The target was N-(5'-phosphoribosyl)anthranilate isomerase from Bacteroidota: MIVKVCGMRLASNIREAETSGADWMGFIFYERSPRFVGTLPEYLPQHLQRVGVFVNSDYSYIINKVCQFRLDYVQLHGQESPELCRSLHQAGAGVIKAFALREPDDLKQTALYAPYCDWFLFDTPSDAYGGSGKRFDWKLLDSYEGPLPFLLSGGLSPESIESLSRFRNPWWQGIDLNSGFELHPGEKDIPRLKTFINLFKTLDL

The starting binder was a nanobody, numbered sequentially along its chain: QVQLVETGGGLVQPGGSLRLSCTASGFKGRILTMTWYRQAPGKQRELVAVIYSFFGMTNYTDSVRGRFTISRDNTKNMVYLQMNSLKPEDTAVYYCNVDGQNSWGQGTQVTVSS

In silico complex, binder last:
């Protein structure tokens, strides 16, 4: 199971999070996000895969950030076309396409993206968020037919451990951690993060 | 389980050439980064060369730049190291790696001596 820690900004916080047991580290390049990483941090992770998160950015902007941050993956979290995914995939970037799930029909569009992506990320729609750690009904994913692996996202927190311990899906391969593990937007609570990741990785999934 | 198999090592004279090959199997999904390392007796394993799937970008440690060339075949999940103008200092066991995984093959011995 992959553990992604998203919304990193500060060099010291990045150094500490790199030792948390996380596999992927995310950087947000959407200027309206309170977690927007506006300038290159003095330290980038050297032992994790780096993920850039974009919302409706053009190809040139994305490629620039891949070079600047030495990204392994680009995560497309808006209404990006399958054609943009194809272009990034052909350039050799790892490609993650995010989908906000409200109802089963939201999964139908994944077939258009599957040839051009390496991963999917399934998220709660933004207008449905609170602090509980589970927003969309994960049973919606029973109708997901693959073939891509996916990350489960959307308001995960320490309280999500019980629900995660019971969740089963043949294509489920990881989780995305962000706001539920912060002191402030863009600054992770490292003890909370380490404790949760250690517990999550002991689950028999 | 990721399995890595290195081949192509041998004994050569200074100034000679060798071509190393590595096959990766058991890997989930697409391999984004392939790397050659080497380890001389009594020393730590050191980076030699890296190739990224992103536009086929490459990088080399300074001691091999201009002499070694890394390349890959994505359809076969293979990485190669063409080693030219070999020096006694290049004597080591050579290992490949994929995506920085802590999984290693047996390596292939390269010995450069007169």
């Amino acid at each position: 199971m992959i553990v992604k820690v998203c919304g990193m900004r500060l060099a010291s916080n990045i150094r500490e999070a790199e030792t948390s047991g996380a596999d992927w580290m995310g950087f947000i390049f959407y200027e309206r996000s309170p977690r927007f990483v506006g300038t290159l941090p003095e330290y980038l992770p050297q032992h994790l895969q780096r993920v850039g998160v974009f919302v409706n950015s053009d190809y040139s902007y994305i490629i620039n950030k891949v070079c600047q941050f030495r990204l392994d993956y680009v995560q497309l979290h808006g209404q990006e076309s399958p054609e943009l995914c194809r272009s990034l995939h052909q350039a050799g970037a790892g490609v993650i396409k995010a989908f906000a799930l409200r109802e089963p029909d939201d999964l139908k569009q994944t077939a258009l993206y599957a040839p051009y992506c390496d991963w999917f990320l399934f998220d709660t729609p933004s207008d449905a968020y609170g602090g509980s750690g589970k927003r969309f009904d994960w049973k919606l994913l029973d109708s997901y037919e693959g073939p891509l692996p996916f990350l489960l996202s959307g308001g995960l927190s320490p309280e999500s451990i019980e629900s995660l311990s019971r969740f089963r899906n043949p294509w489920w391969q990881g989780i995305d951690l962000n706001s539920g593990f912060e002191l402030h937007p863009g600054e992770k609570d490292i003890p909370r993060l380490k404790t949760f990741i250690n517990l999550f990785k002991t689950l028999d999934l | 389980q990721v399995q890595l198999v290195e081949t192509g090592g041998g004994l050569v004279q200074p100034g000679g050439s060798l071509r190393l090959s590595c096959t990766a199997s058991g890997f989930k999904g697409r391999i984004l980064t392939m790397t050659w390392y080497r380890q001389a007796p009594g020393k730590q394993r050191e980076l030699v060369a890296v190739i990224y799937s992103f536009f086929g970008m490459t990088n080399y440690t300074d001691s091999v730049r201009g002499r070694f060339t890394i390349s890959r075949d994505n359809t076969k999940n293979m990485v190669y190291l063409q080693m030219n103008s070999l020096k006694p200092e290049d004597t080591a066991v050579y290992y490949c790696n994929v995506d920085g995984q802590n999984s290693w093959g047996q390596g292939t011995q390269v010995t450069v001596s007169s």

All structures and binding changes reported here were computed, not measured.

The first round applied Y52R+F54V in CDR2 and N102G in CDR3 to the starting binder, which had no reliable pose from which to read contacts. The combination was predicted to be highly favorable and became the baseline. Binder R52 formed a salt bridge with target D72, and packed against target R70 while hydrogen-bonding to its backbone. V54 rested on target V66, G92 and A93, whereas G102 made no lasting contact. Charge pairing and a compact hydrophobic fit plausibly anchored CDR2, despite the like charge of target R50 near R52.

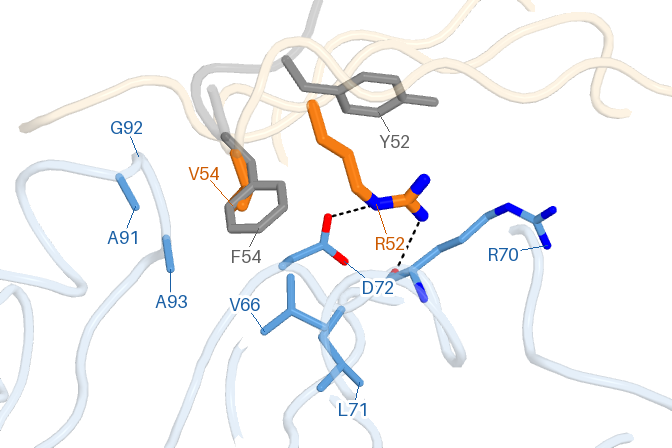
Y52R and F54V near target V66, R70, D72, G92 and A93, with old side chains in gray, new ones in orange and target residues in blue. Each close-up shows one of several predicted models, with close polar atoms joined by dashes; the text goes by what most predictions agree on, which may be fewer bonds.

The next round, L32P+R52Y, replaced the CDR1 leucine lying against target Y73 and G94 and the arginine paired with target D72. Predicted engagement fell far below the baseline, which was retained. No dependable pose emerged. Proline may have distorted CDR1, and tyrosine could not preserve the charge pair.

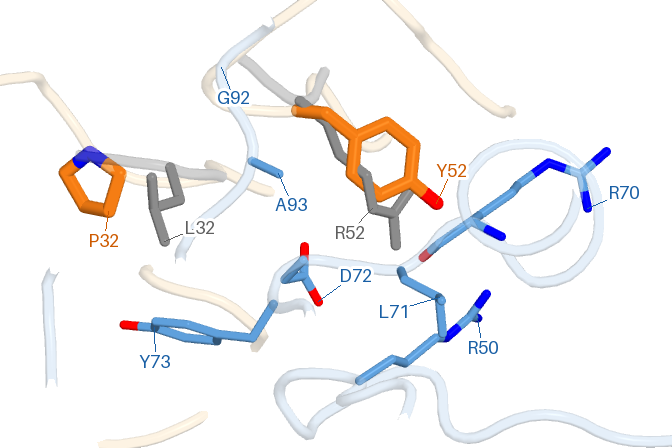
L32P+R52Y laid onto the baseline pose, near target R50, R70, D72 and Y73.

L32V+S53R changed the same leucine and a CDR2 serine that touched target G92 and hydrogen-bonded to its backbone. With these mutations, the binder was predicted to bind more tightly, and both were carried forward. V32 reached target D72 as well as Y73 and G94, while R53 kept only the packing on G92. Binder M57 and T58 gained contacts with target R70, although N59 lost its own and Y37 lost a hydrogen bond to target Q46. A small reseating of CDR2 may have helped.

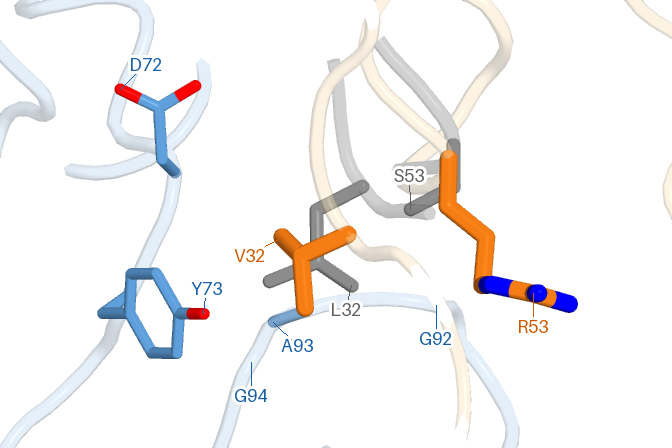
L32V+S53R beside target D72, Y73, G92 and G94.

G29F+V32L+G100F restored the leucine in place of the valine touching target D72, Y73 and G94, and replaced two glycines. G29 in CDR1 had no stable contact, and G100 in CDR3 only grazed target D23 and Q49. The model indicated a large gain for binding, making this the baseline. F29 packed on target P149, F100 on H47, L48 and Q49, and L32 again on Y73 and G94. Binder framework residues Y37 and L47 engaged target H47, and D99 hydrogen-bonded to target Q49, while T58 lost its bond to R70. The rings probably covered surface that glycine had left bare, though no mutation was isolated.

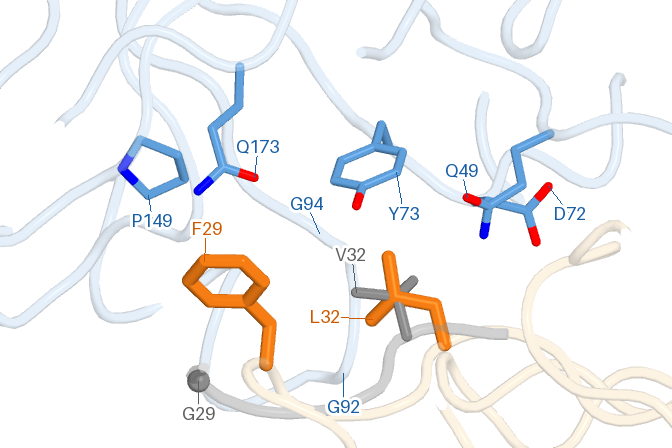
G29F and V32L near target Y73, G94 and P149.

L32R+D99E altered the leucine on target Y73 and G94 and the CDR3 aspartate hydrogen-bonded to target Q49. All told, the variant was expected to bind far more weakly and was discarded. It could not be placed reliably. A long, charged side chain may have fitted poorly against Y73, but the longer glutamate could also have contributed.

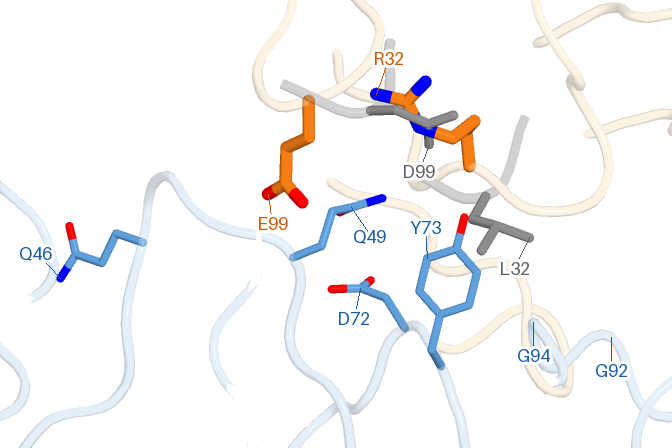
L32R+D99E with target Q49, D72, Y73 and G94.

R52D+F100Q exchanged the partner of target D72 and the ring covering target H47, L48 and Q49. The computed effect on binding was strongly negative, and the baseline stood. The pose was again uncertain. Aspartate would be expected to repel D72, and glutamine offered less nonpolar surface than phenylalanine.

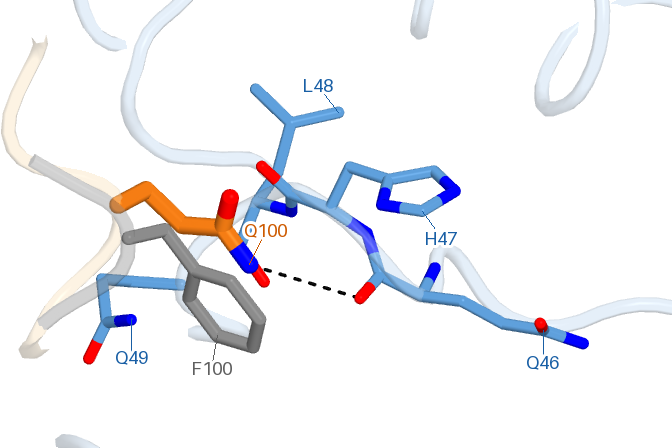
F100Q beside target Q46, H47, L48 and Q49.

V54F+F55L+F100R changed that same ring and two CDR2 residues: V54, on target V66, G92 and A93, and F55, on target I63, C67 and A91. The set was predicted to be highly unfavorable and was dropped. F54 spread onto I63, C67 and A91, leaving L55 with only A91. R100 made hydrogen bonds and a salt bridge to target D72, but lay near the like-charged target R50. Binder T33 lost its hydrogen bond to target Q49, and the framework lost target H47. The new contacts apparently did not compensate for those displaced.

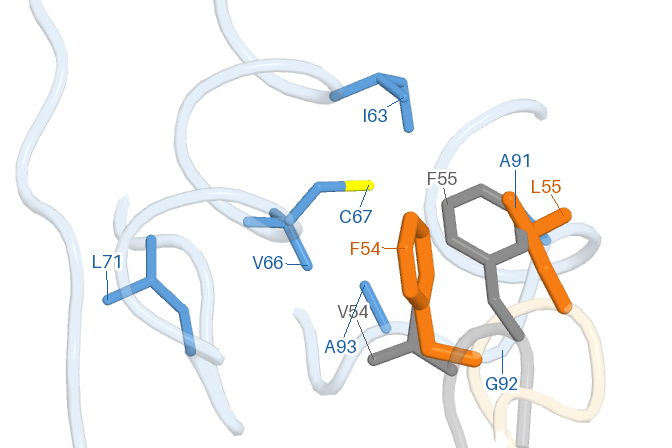
V54F and F55L among target I63, V66, C67, A91, G92 and A93.

R30K+V54Y+T58I altered V54 again, along with T58, which only brushed target R70, and R30 in CDR1. That arginine had packed on target H89, hydrogen-bonded to H89 and the A93 backbone, and formed a salt bridge with target D118. Modelled engagement was greatly reduced relative to the baseline, which was kept. K30 preserved only the salt bridge, Y54 touched only G92, and I58 made no stable contact. Binder F55 and M57 also lost some packing. Lysine probably could not reproduce arginine's hydrogen bonds, and the larger ring may have unseated its neighbors.

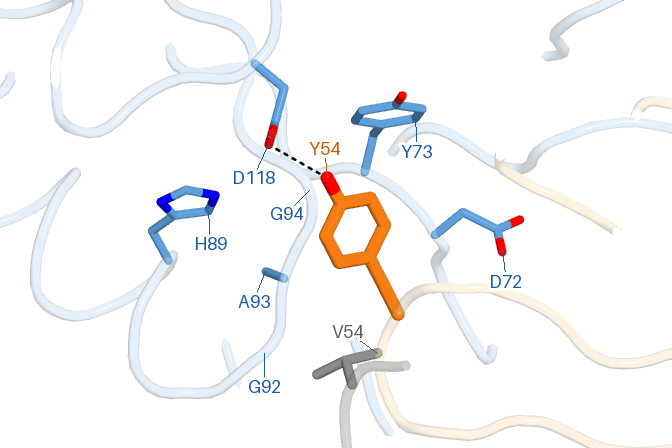
V54Y near target H89, G92, A93 and G94.

R52Y+F55R replaced the arginine engaging target R70 and D72 and the phenylalanine on target I63, C67 and A91. With this pair, the binder was predicted to bind less tightly, so neither mutation was kept. Y52 touched R70 and D72 without a salt bridge, R55 retained only C67, and binder T33 lost its bond to target Q49. Moving the positive charge from an acidic partner to a nonpolar patch likely suited neither site.

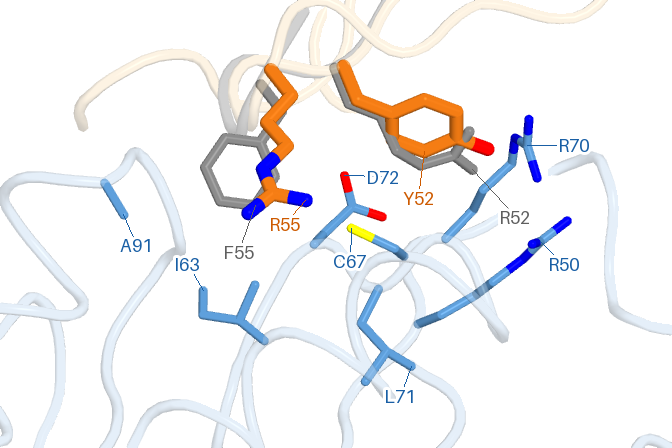
R52Y+F55R with target I63, C67, R70, D72 and A91.

F55D+D99E substituted the same phenylalanine and the aspartate that packed against and hydrogen-bonded to target Q49. The calculation showed a large loss for binding, leaving the baseline unchanged. E99 kept the hydrogen bond without the packing, and D55 scarcely reached target C67 and A91. A short, charged side chain was presumably a poor cover for this hydrophobic patch.

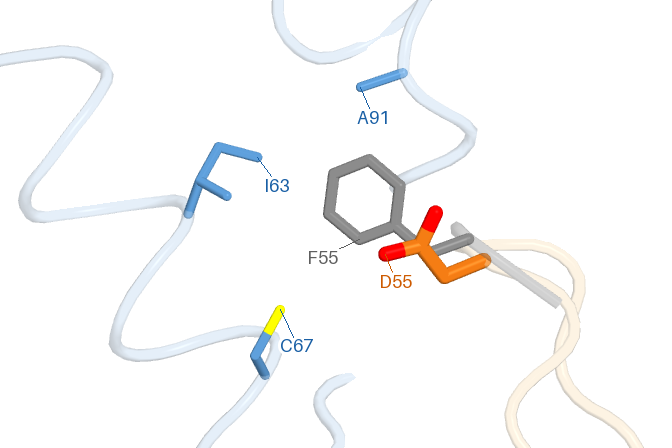
F55D beside target I63, C67 and A91.

F55W+F100S changed the rings lying on target I63, C67 and A91 and on target H47, L48 and Q49. Overall, the variant was predicted to bind much more weakly and was set aside. W55 held I63 and C67 but not A91, and S100 made only glancing contact. The bond from binder T33 to Q49 and the framework contacts with H47 disappeared, suggesting that F100 had helped seat the surrounding residues.

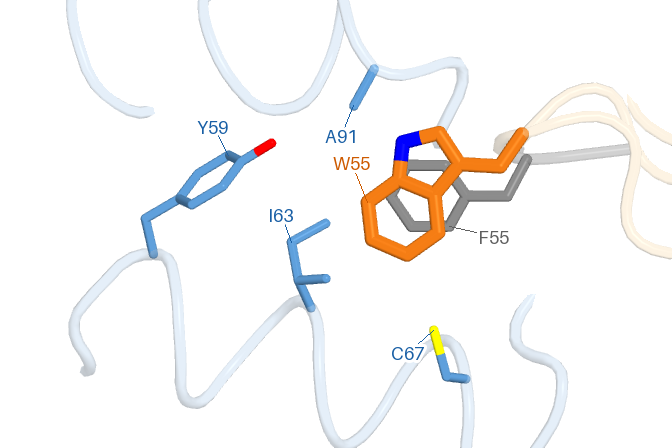
F55W near target Y59, I63, C67 and A91.

T33N+R52N+M57Q replaced the CDR1 threonine hydrogen-bonded to target Q49 and D72, the arginine paired with D72, and the CDR2 methionine on target V66, C67 and R70. The predicted effect on binding was negative, and the baseline remained. N33 bonded only to D72, N52 hardly met the target, and Q57 retained only R70. The amides seemingly supplied neither the charge nor the nonpolar packing they replaced.

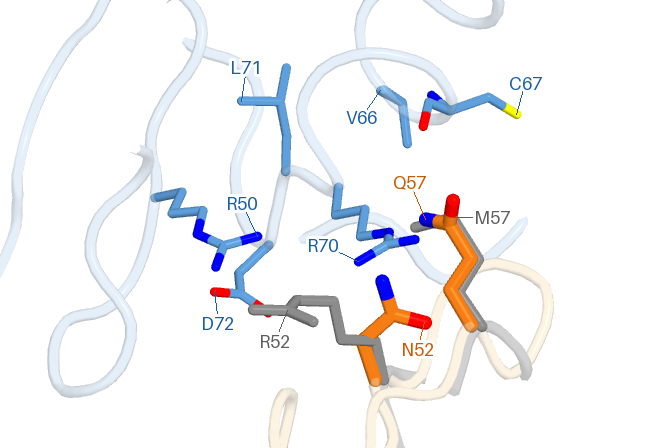
R52N and M57Q with target V66, C67, R70, L71 and D72.

T33I+F100W altered the threonine bridging target Q49 and D72 and the ring on target H47, L48 and Q49. The pair was computed to be unfavorable and was not adopted. I33 touched D72 but had no hydroxyl for hydrogen bonding. W100 kept the packing and added a bond to the L48 backbone, yet the binder framework lost H47. The missing hydroxyl, the bulkier ring or both could have been responsible.

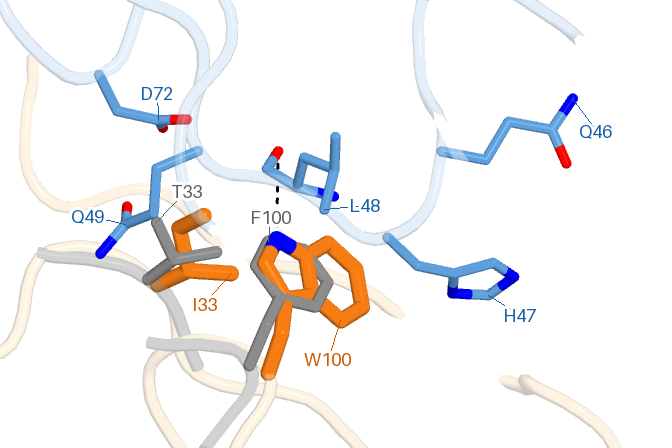
T33I+F100W beside target H47, L48, Q49 and D72.

R52Y+F100R exchanged the salt-bridge partner of target D72 and the same CDR3 ring. Predicted engagement dropped sharply relative to the baseline, and the variant was discarded. Y52 touched only target R70. R100 packed on target H47 and L48 and bonded to the Q46 and L48 backbones, but the T33 bond to Q49 and the framework contacts were lost. Backbone hydrogen bonds apparently could not offset these losses and the missing salt bridge.

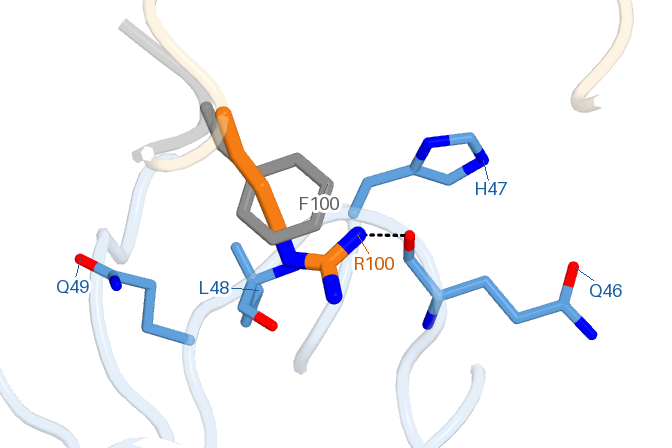
F100R with target Q46, H47, L48 and Q49.

R53Y+F55Y+N59A changed the CDR2 arginine on target G92, the ring on target I63, C67 and A91, and a CDR2 asparagine without stable contacts. With these mutations, the binder was expected to bind less tightly, and the baseline was retained. Y53 still touched G92, A59 stayed clear of the target, and Y55 lost A91. The added hydroxyl may have hindered seating, but the contacts changed too little to establish a cause.

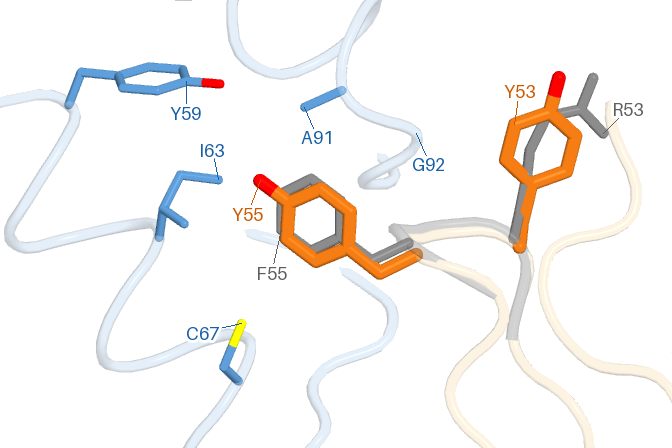
R53Y and F55Y near target I63, C67, A91 and G92.

R52W+F55M+M57E replaced the arginine paired with target D72, the ring on target I63, C67 and A91, and the methionine on target V66, C67 and R70. The model indicated a large loss for binding, and the mutations were not kept. W52 hydrogen-bonded to D72 and E57 formed a salt bridge with R70, but M55 only skimmed its patch, and E57 no longer reached V66 or C67. Binder T33 again lost Q49, and the framework lost H47. The new polar contacts probably did not repay the lost packing and original charge pair.

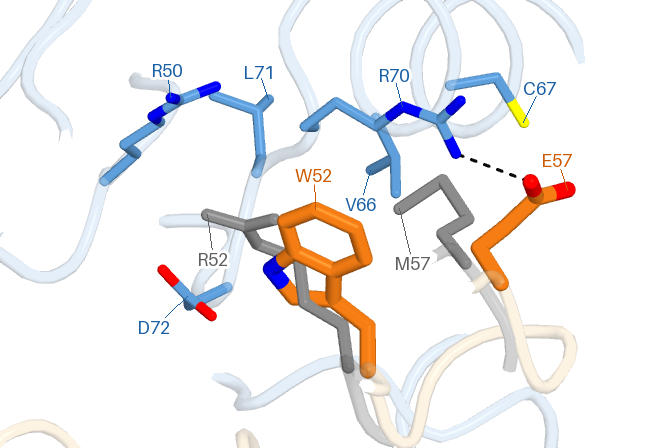
R52W and M57E with target V66, C67, R70 and D72.

The best design came from round 4 and carried G29F+Y52R+S53R+F54V+G100F+N102G. It had a confidently modelled interface and was predicted to bind far better than the starting binder: QVQLVETGGGLVQPGGSLRLSCTASGFKFRILTMTWYRQAPGKQRELVAVIRRVFGMTNYTDSVRGRFTISRDNTKNMVYLQMNSLKPEDTAVYYCNVDFQGSWGQGTQVTVSS

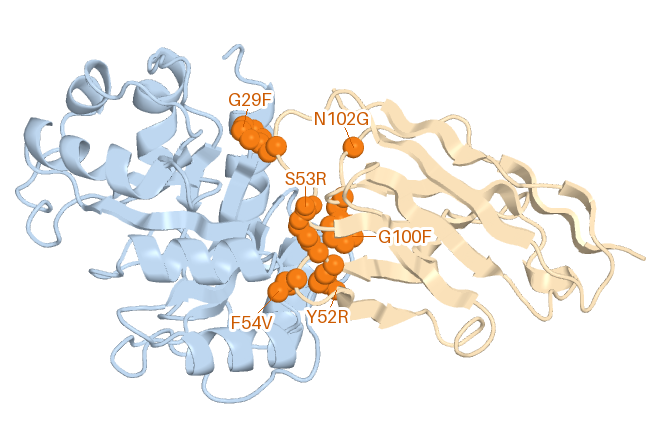
The final complex, with the target in pale blue, the binder in pale orange and side chains that differ from the start as orange spheres.

For this target, the predictions favored hydrophobic packing framed by specific polar contacts, although mutations always came in groups and individual preferences remain inferences. In CDR2, they favored arginine at 52 for target D72 and R70, with compact V54, aromatic F55 and nonpolar M57 covering the patch formed by target I63, V66, C67 and A91 to A93. R53 lay against target G92.

In CDR1, the preferred residues were phenylalanine at 29 on target P149, arginine at 30 for H89 and D118, an aliphatic side chain at 32 on Y73 and G94, and threonine at 33 bonding to Q49 and D72. In CDR3, D99 bonded to target Q49 and F100 covered H47 to Q49, with binder framework residues Y37 and L47 also engaging H47.

The predictions disfavored variants that removed the positive charge at 52, placed proline or arginine at 32, or put an aromatic ring at 54. They also disfavored every variant that replaced phenylalanine at 55 or 100, even with another aromatic residue or one that added hydrogen bonds.